The starting design is a helical minibinder of 66 residues that lays its second helix across a surface, made mostly of loops, on bacterial glucarate dehydratase. All structures and effects described here are computed predictions, not measurements.

Target sequence: MPGPSTIVDISVAAIQGQLPAPVIFGDWVMKQREFVVVRLRTQSGHEGWSFTLTRDGACAEQIRKSIAPVYIGTDVGDRVKTFKTAKGRSYGSHSAGVGLRALSQVDLAAWDAAAKIADKSIAEFLGGTTAPMPATAIVGYPPALMNPQQIGDQVKGLYAAGWRRFKAPMGVTLDESEARLRAARRNAPDAWLGTDLVWMFSDVDAAAAYANRLADLNMGCIEDIFPPGNARKLAELRKRVPMPIWQGDEQGGSYYPEALIMAGSVDRVRVDLTCMGGITGGRAIIDECLAAGVDFGPHMFAHVHSQVFSAWGFSDKPVEWGVPWSGVDPYADSLVQPEIIKGGLMKPLPAKPGFGDMINREWALSQPHQDPDHILD

Starting binder sequence: MTKAERIQAEGDKIQAEADKLIEEFKGETNPDTLLKLKHLIIQLDYHIENGNVPMARLASEKIGEL

Co-folded model of the target and the binder:
Amino acid sequence: MPGPSTIVDISVAAIQGQLPAPVIFGDWVMKQREFVVVRLRTQSGHEGWSFTLTRDGACAEQIRKSIAPVYIGTDVGDRVKTFKTAKGRSYGSHSAGVGLRALSQVDLAAWDAAAKIADKSIAEFLGGTTAPMPATAIVGYPPALMNPQQIGDQVKGLYAAGWRRFKAPMGVTLDESEARLRAARRNAPDAWLGTDLVWMFSDVDAAAAYANRLADLNMGCIEDIFPPGNARKLAELRKRVPMPIWQGDEQGGSYYPEALIMAGSVDRVRVDLTCMGGITGGRAIIDECLAAGVDFGPHMFAHVHSQVFSAWGFSDKPVEWGVPWSGVDPYADSLVQPEIIKGGLMKPLPAKPGFGDMINREWALSQPHQDPDHILD
Amino acid sequence: MTKAERIQAEGDKIQAEADKLIEEFKGETNPDTLLKLKHLIIQLDYHIENGNVPMARLASEKIGEL
């Protein structure tokens, strides 16, 4: 007879939310966002939930094929051992990419369920507490519709509302990208201001030339300069520019973060527990950063990162918030309490079991399913 | 006219006006201008296809401002 903590079901679907306007970077045209949603259920009837972006990878299929079968029939109290087993069954497909993203989602759902069984918030279950966290406003989306005046007005309004951290993506052209950042800086002179270069550079000289055009703006970072796997090029760039360099978004396991650290590539490693190892596997990335004296910080999904980072003692690492009309913000529609992030601050979360059911499941499950043969209802 | 018929008629009108504006760029050689036009056409087509008249009009107006 399975015990009450035995995992008896893992149901998963990919859902597709229409963007309010296309987001375009080079040849990449995004008209919708695809998310994976996981529901893990124990014999006792407790449920663990997780969701993240699929980045158009076959994440739901990976969960069904090679991850859920490892977890079903196991005790959720053994989730750390089960994670290791799932990863070890296929180092070729579960160490990075779609496979690790899939494993991370099942891990987070297992932690949510385990904390709910224990009747503890995820922060309490990890041995810590939630704390208020600073938040960065993601502004200037979509680039084609947000000229320098419009991003300036957006930043002005948010600054008046208390926001003091802003990050904007590349504009349509380099000249407009610079003009957008100058408009943001004029309207928030003492704020932290960063820019996401969206992996659009391939040449160190070109990247350095652009970055040095921004030298007088007191930039807080340039982020995601080259496609992943260019740690040496990024280290070279870092020596040639005056602002901090951030990279590592969504590159799971320890492979890319370790390469960035060892090459001296970055001032901050980007960490996303939704795709880089969950709670179980993701802590190792942070431990490596701490051992090397390299900074780190979360990528999106503040409902996960605020609780886990606070519990681990890292409440000084700002979470990220996409304002309305942003094509990158799962929070605008995905949170039960959308006012929890206000005025540049994410409030401390109440001590509800697990992750506090912050995923707006009704909204998520009402979105079109990518595969009509695999519906999560 | 039904609401759906009014939305289609407005979309058709916006498309026709935008087509005239786009034609004015036939000889354009500035690569930054052409890139901005490409992105705005993608915006326009998306909003017309989805019946979002206010956003389709905005995209058309921005084409006219190039």

At one end of helix 2, the binder's Asp32, Leu35 and Lys36 cover the target's Val172 and Thr173, and Lys36 forms a salt bridge with target Glu176. In the middle, His39 and Ile42 meet a nonpolar patch around target Ile24, while Gln43 hydrogen-bonds to the backbone of target Pro22. Farther along, Tyr46 and His47 rest against target Ala21. From helix 3, Lys62 reaches the target's Leu145 and Gln150.

## Design 1: Leu40

Consider alanine in place of Leu40. It is predicted to hurt binding, so the starting sequence remains the working design. Leu40, on helix 2, only grazes the target's Ala144 and Leu145, yet the alanine variant cannot be placed reliably on the target. Such light contact does not explain the loss, though the leucine may help support the binder's own fold.

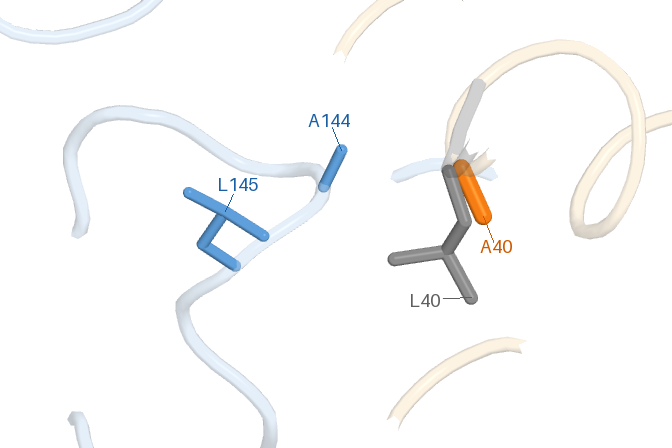
Alanine in place of Leu40 near target Ala144 and Leu145, with the old side chain gray, the new one orange and target residues blue. In every panel, a dashed line is a polar contact in that particular model; the text goes by what most predictions agree on, which may be fewer bonds.

## Design 2: Lys62

For this binder, leucine in place of Lys62 helps predicted binding, and it enters the working design. The lysine lies against target Leu145 and hydrogen-bonds to target Gln150, whereas leucine keeps only the Leu145 contact. Elsewhere, binder Lys36 gains packing against target Glu176, and binder Tyr46 loses a hydrogen bond to the backbone of target Lys31. A nonpolar partner for Leu145 plausibly outweighs an exposed hydrogen bond, for which water competes.

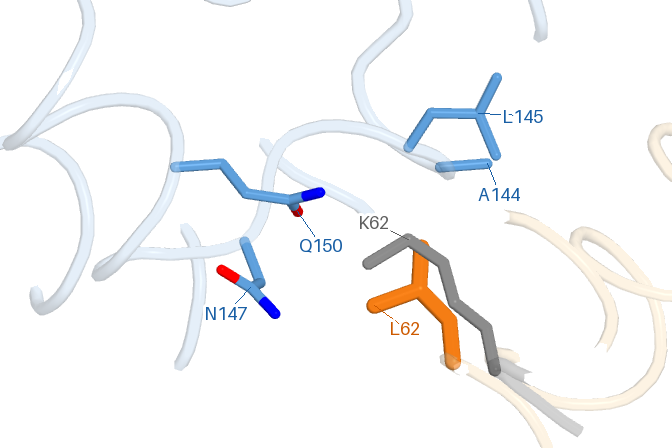
Leucine in place of Lys62, with target Leu145, Asn147 and Gln150.

## Design 3: Gln43

The variant with serine in place of Gln43 is set against the working design, and its computed binding is far inferior. It is not kept. From the middle of helix 2, glutamine hydrogen-bonds to the backbone of target Pro22 and fits against that residue, Ala144 and Leu145. Serine merely brushes these neighbors. Although also polar, it is probably too short to reach the same backbone.

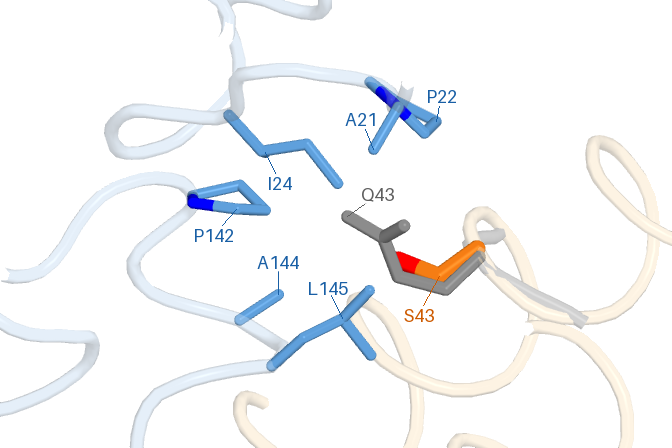
Serine in place of Gln43, among target Pro22, Ile24, Ala144 and Leu145.

## Design 4: Gly11 and Met55

In this model, leucine in place of Gly11 with asparagine in place of Met55 appears to leave the binder better at binding the target. Both mutations are carried forward. Position 11, on helix 1, has no lasting target contact before or after. Position 55, on helix 3, trades a faint contact with target Leu145 for equally faint ones with Pro20 and Trp325.

The new bonds arise on helix 2, where Lys38 forms a salt bridge with target Asp27 and His39 hydrogen-bonds to the backbone of target Gly26. Leucine favors a helix more than glycine does and may steady the fold, but neither mutation can be credited alone.

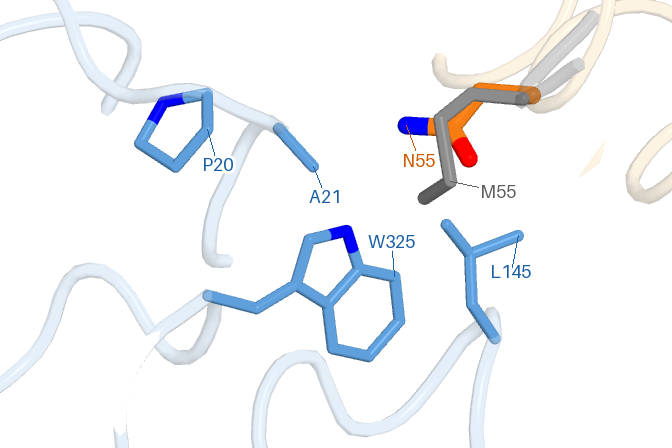
Asparagine in place of Met55, with target Pro20, Leu145 and Trp325.

## Design 5: Gln43

Take serine in place of Gln43 again, now in the updated working design. It is predicted to hurt binding, plainly though less severely than before, and glutamine stays. Serine now rests against target Leu145, but the hydrogen bond to Pro22 and the packing against Pro22 and Ala144 are lost. Its short reach again seems the likely cause.

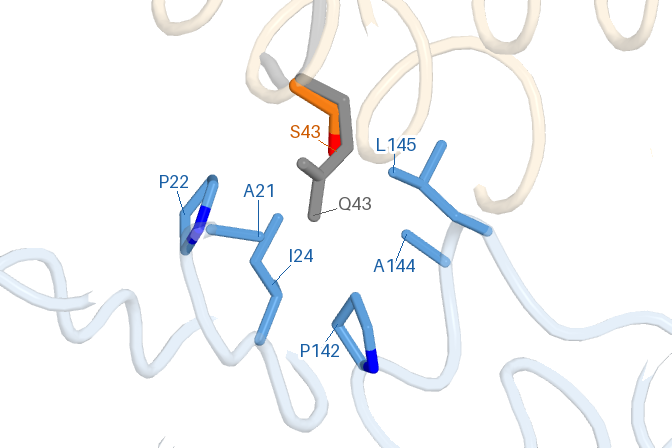
Serine in place of Gln43, beside target Pro22, Ala144 and Leu145.

## Design 6: Leu34

For this binder, isoleucine in place of Leu34 is about neutral for predicted binding, and the working design keeps leucine. Although position 34 is on helix 2, neither side chain holds a contact with the target. Exchanging similar nonpolar residues away from the interface would be expected to matter little.

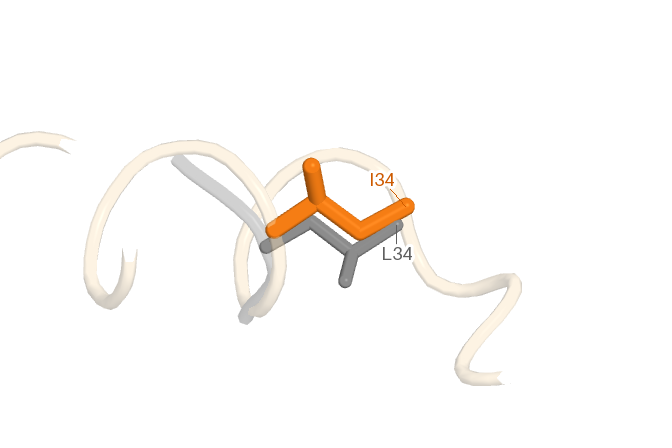
Isoleucine in place of Leu34, with no target residue near enough to draw.

## Design 7: Gln43

When alanine in place of Gln43 is compared with the working design, its modelled binding proves far inferior, and it is set aside. Alanine retains contact with target Leu145 but gives up Pro22 and Ala144. Its methyl group can neither donate a hydrogen bond nor fill much space. Together with the serine results, this suggests that glutamine's length and amide tip let it bridge two target loops.

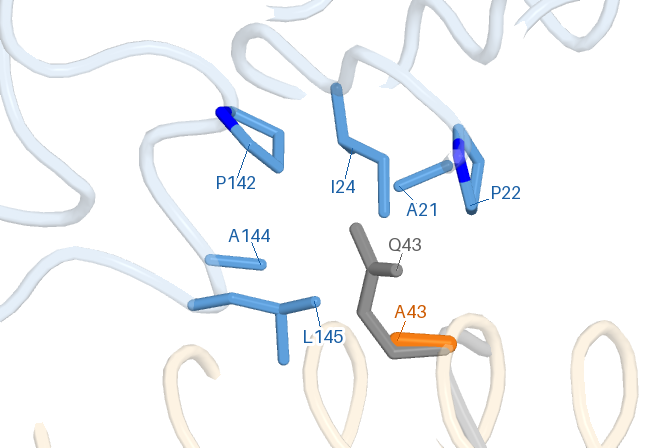
Alanine in place of Gln43, with target Pro22, Ile24, Ala144 and Leu145.

## Design 8: Leu35 and Ile42

In this model, glutamate in place of Leu35 with aspartate in place of Ile42 appears to leave the binder much worse at binding. Neither is adopted. In the working design, these helix 2 residues cover nonpolar target side chains, Leu35 meeting Val172 and Ile42 meeting Ile24 and Val29. The variant has no dependable bound arrangement. Stripping water from carboxylates to press them against hydrocarbon is costly, which may explain the loss, although each mutation's share is unknown.

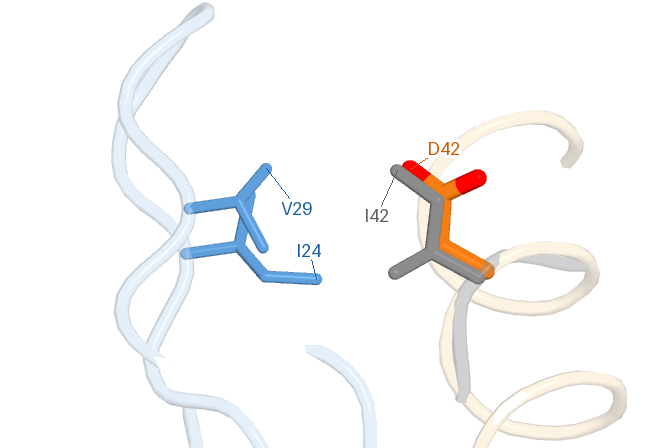
Aspartate in place of Ile42, overlaid on the earlier design's pose beside target Ile24 and Val29.

## Design 9: Leu40 and Leu62

Consider phenylalanine in place of Leu40 together with methionine in place of Leu62. The pair is predicted to hurt binding greatly, so both leucines remain. Phenylalanine presses against target Ala144, which Leu40 only skims, and methionine preserves the contact with target Leu145. However, binder Lys36 loses its packing against target Glu176, and binder His39 loses its bond to the backbone of target Gly26. The bulky ring might nudge helix 2 out of position, but methionine could also contribute.

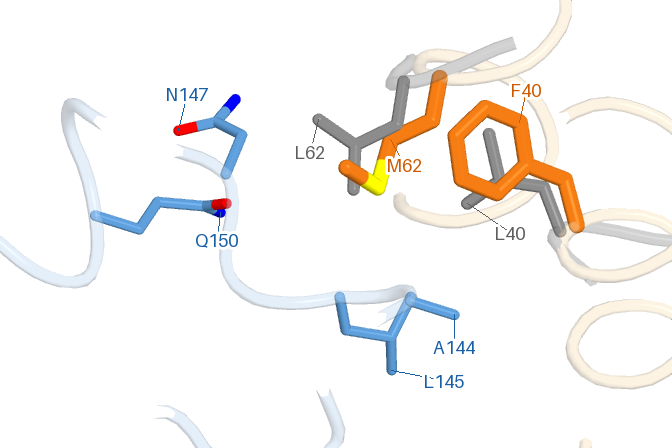
Methionine in place of Leu62 and phenylalanine in place of Leu40, with target Ala144, Leu145, Asn147 and Gln150.

## Design 10: Asp32 and Leu62

For this binder, arginine in place of Asp32 with alanine in place of Leu62 severely hinders computed binding, and the working design stands. Asp32 lies against target Thr173 and near the like charge of target Asp175, so a positive residue might look attractive there. Yet the variant finds no well-defined position on the target. Alanine may be too small to cover target Leu145 as leucine does, or arginine may fit poorly. The paired change cannot distinguish these possibilities.

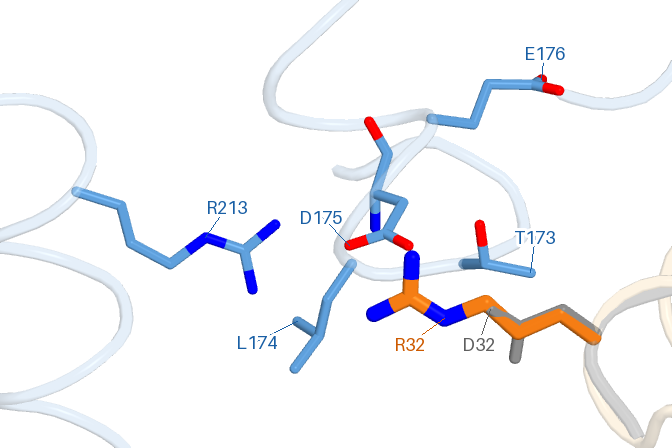
Arginine in place of Asp32, overlaid on the earlier design's pose near target Thr173, Asp175, Glu176 and Arg213.

## Design 11: His39 and His47

The variant with serine in place of His39 and valine in place of His47 is set against the working design, and its predicted binding is far inferior. Both mutations are dropped. His39 fits against the target's Ile24 and Val172 while bonding to the Gly26 backbone, whereas His47 touches only target Ala21. How the variant would sit is uncertain. Losing the better-connected His39 is a plausible cause, though valine, which favors helices poorly, may add to the damage.

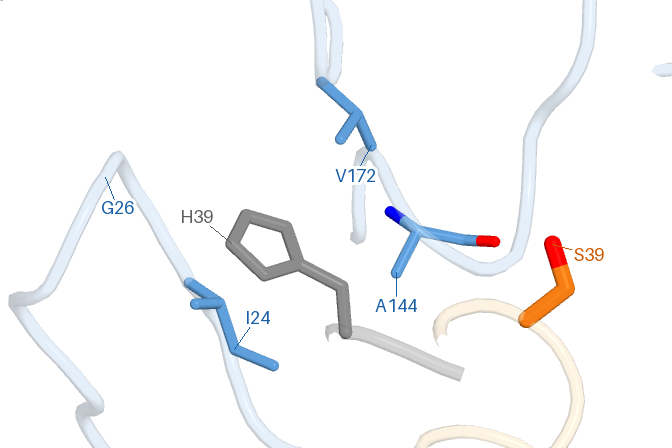
Serine in place of His39, overlaid on the earlier design's pose with target Ile24, Gly26 and Val172.

## Design 12: His39 and Gln43

In this model, glutamate in place of His39 with tyrosine in place of Gln43 appears to leave the binder far worse at binding, and neither is retained. Both original residues combine close packing with a hydrogen bond to the target backbone, at Gly26 and Pro22 respectively. Without them, no convincing complex emerges. Glutamate would bring charge beside target Ile24 and Val172, and tyrosine may be too large for glutamine's niche. Either could be responsible.

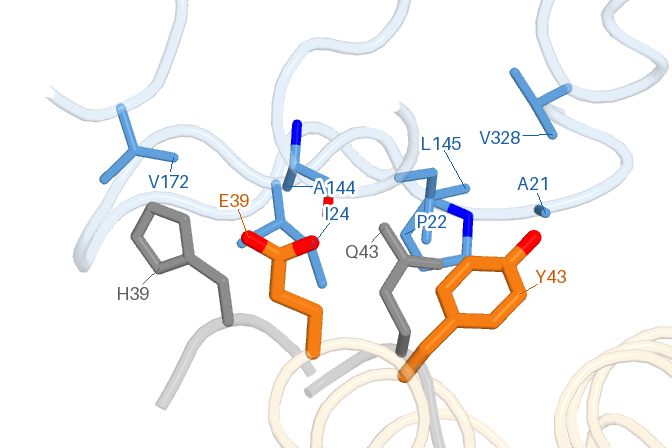
Tyrosine in place of Gln43 and glutamate in place of His39, with target Pro22, Ile24, Leu145 and Val172.

## Design 13: His47 and Leu58

Take alanine in place of His47 together with asparagine in place of Leu58. The pair is predicted to help binding, and both join the working design. Alanine gives up histidine's contact with target Ala21. On helix 3, where Leu58 simply lies against target Leu145, asparagine hydrogen-bonds to that residue's backbone and to target Gln150. Nearby, binder Asn55 now meets target Leu145, and binder Leu62 adds contact with target Asn147. Helix 3 thus seems more closely seated, although the gain cannot be assigned to one mutation.

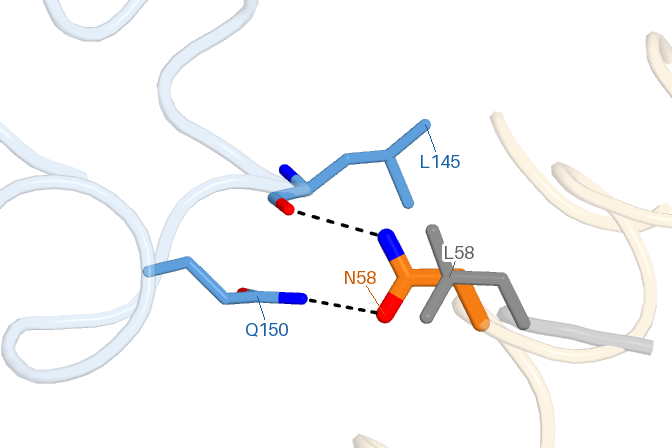
Asparagine in place of Leu58, with target Leu145 and Gln150.

## What the target wants

Design 13 is the best overall, with predicted binding far better than at the start and a confidently modelled interface. It carries the new residues Leu11, Ala47, Asn55, Asn58 and Leu62.

Final binder sequence: MTKAERIQAELDKIQAEADKLIEEFKGETNPDTLLKLKHLIIQLDYAIENGNVPNARNASELIGEL

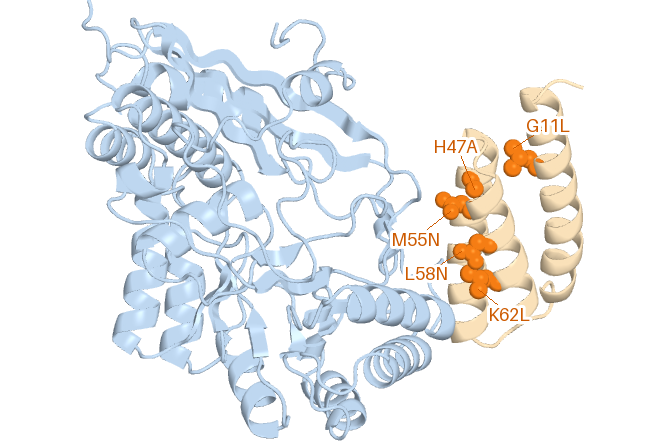
The whole final complex, with the target pale blue, the binder pale orange and side chains that differ from the start as orange spheres.

The predictions favor a binder whose second helix combines nonpolar packing with hydrogen bonds to the target's loop backbones. The clearest preference is for glutamine at binder position 43, reaching target Pro22. Paired mutations also support keeping His39 and nonpolar residues at 35 and 42, against the target's Ile24, Val29 and Val172. Binder Tyr46 and Asn50 hydrogen-bond to target Gln18, and binder Lys36 and Lys38 pair with target Glu176 and Asp27, though none of these is tested by mutation.

On helix 3, the predictions favor leucine at 62 against target Leu145, along with asparagines at 55 and 58, each of which arrives with a second mutation. They disfavor short side chains at 43 and alanine at 40. With less certainty about the individual residues responsible, they also argue against acids facing the nonpolar patch, aromatic bulk at 40 or 43, and arginine at 32 combined with alanine at 62.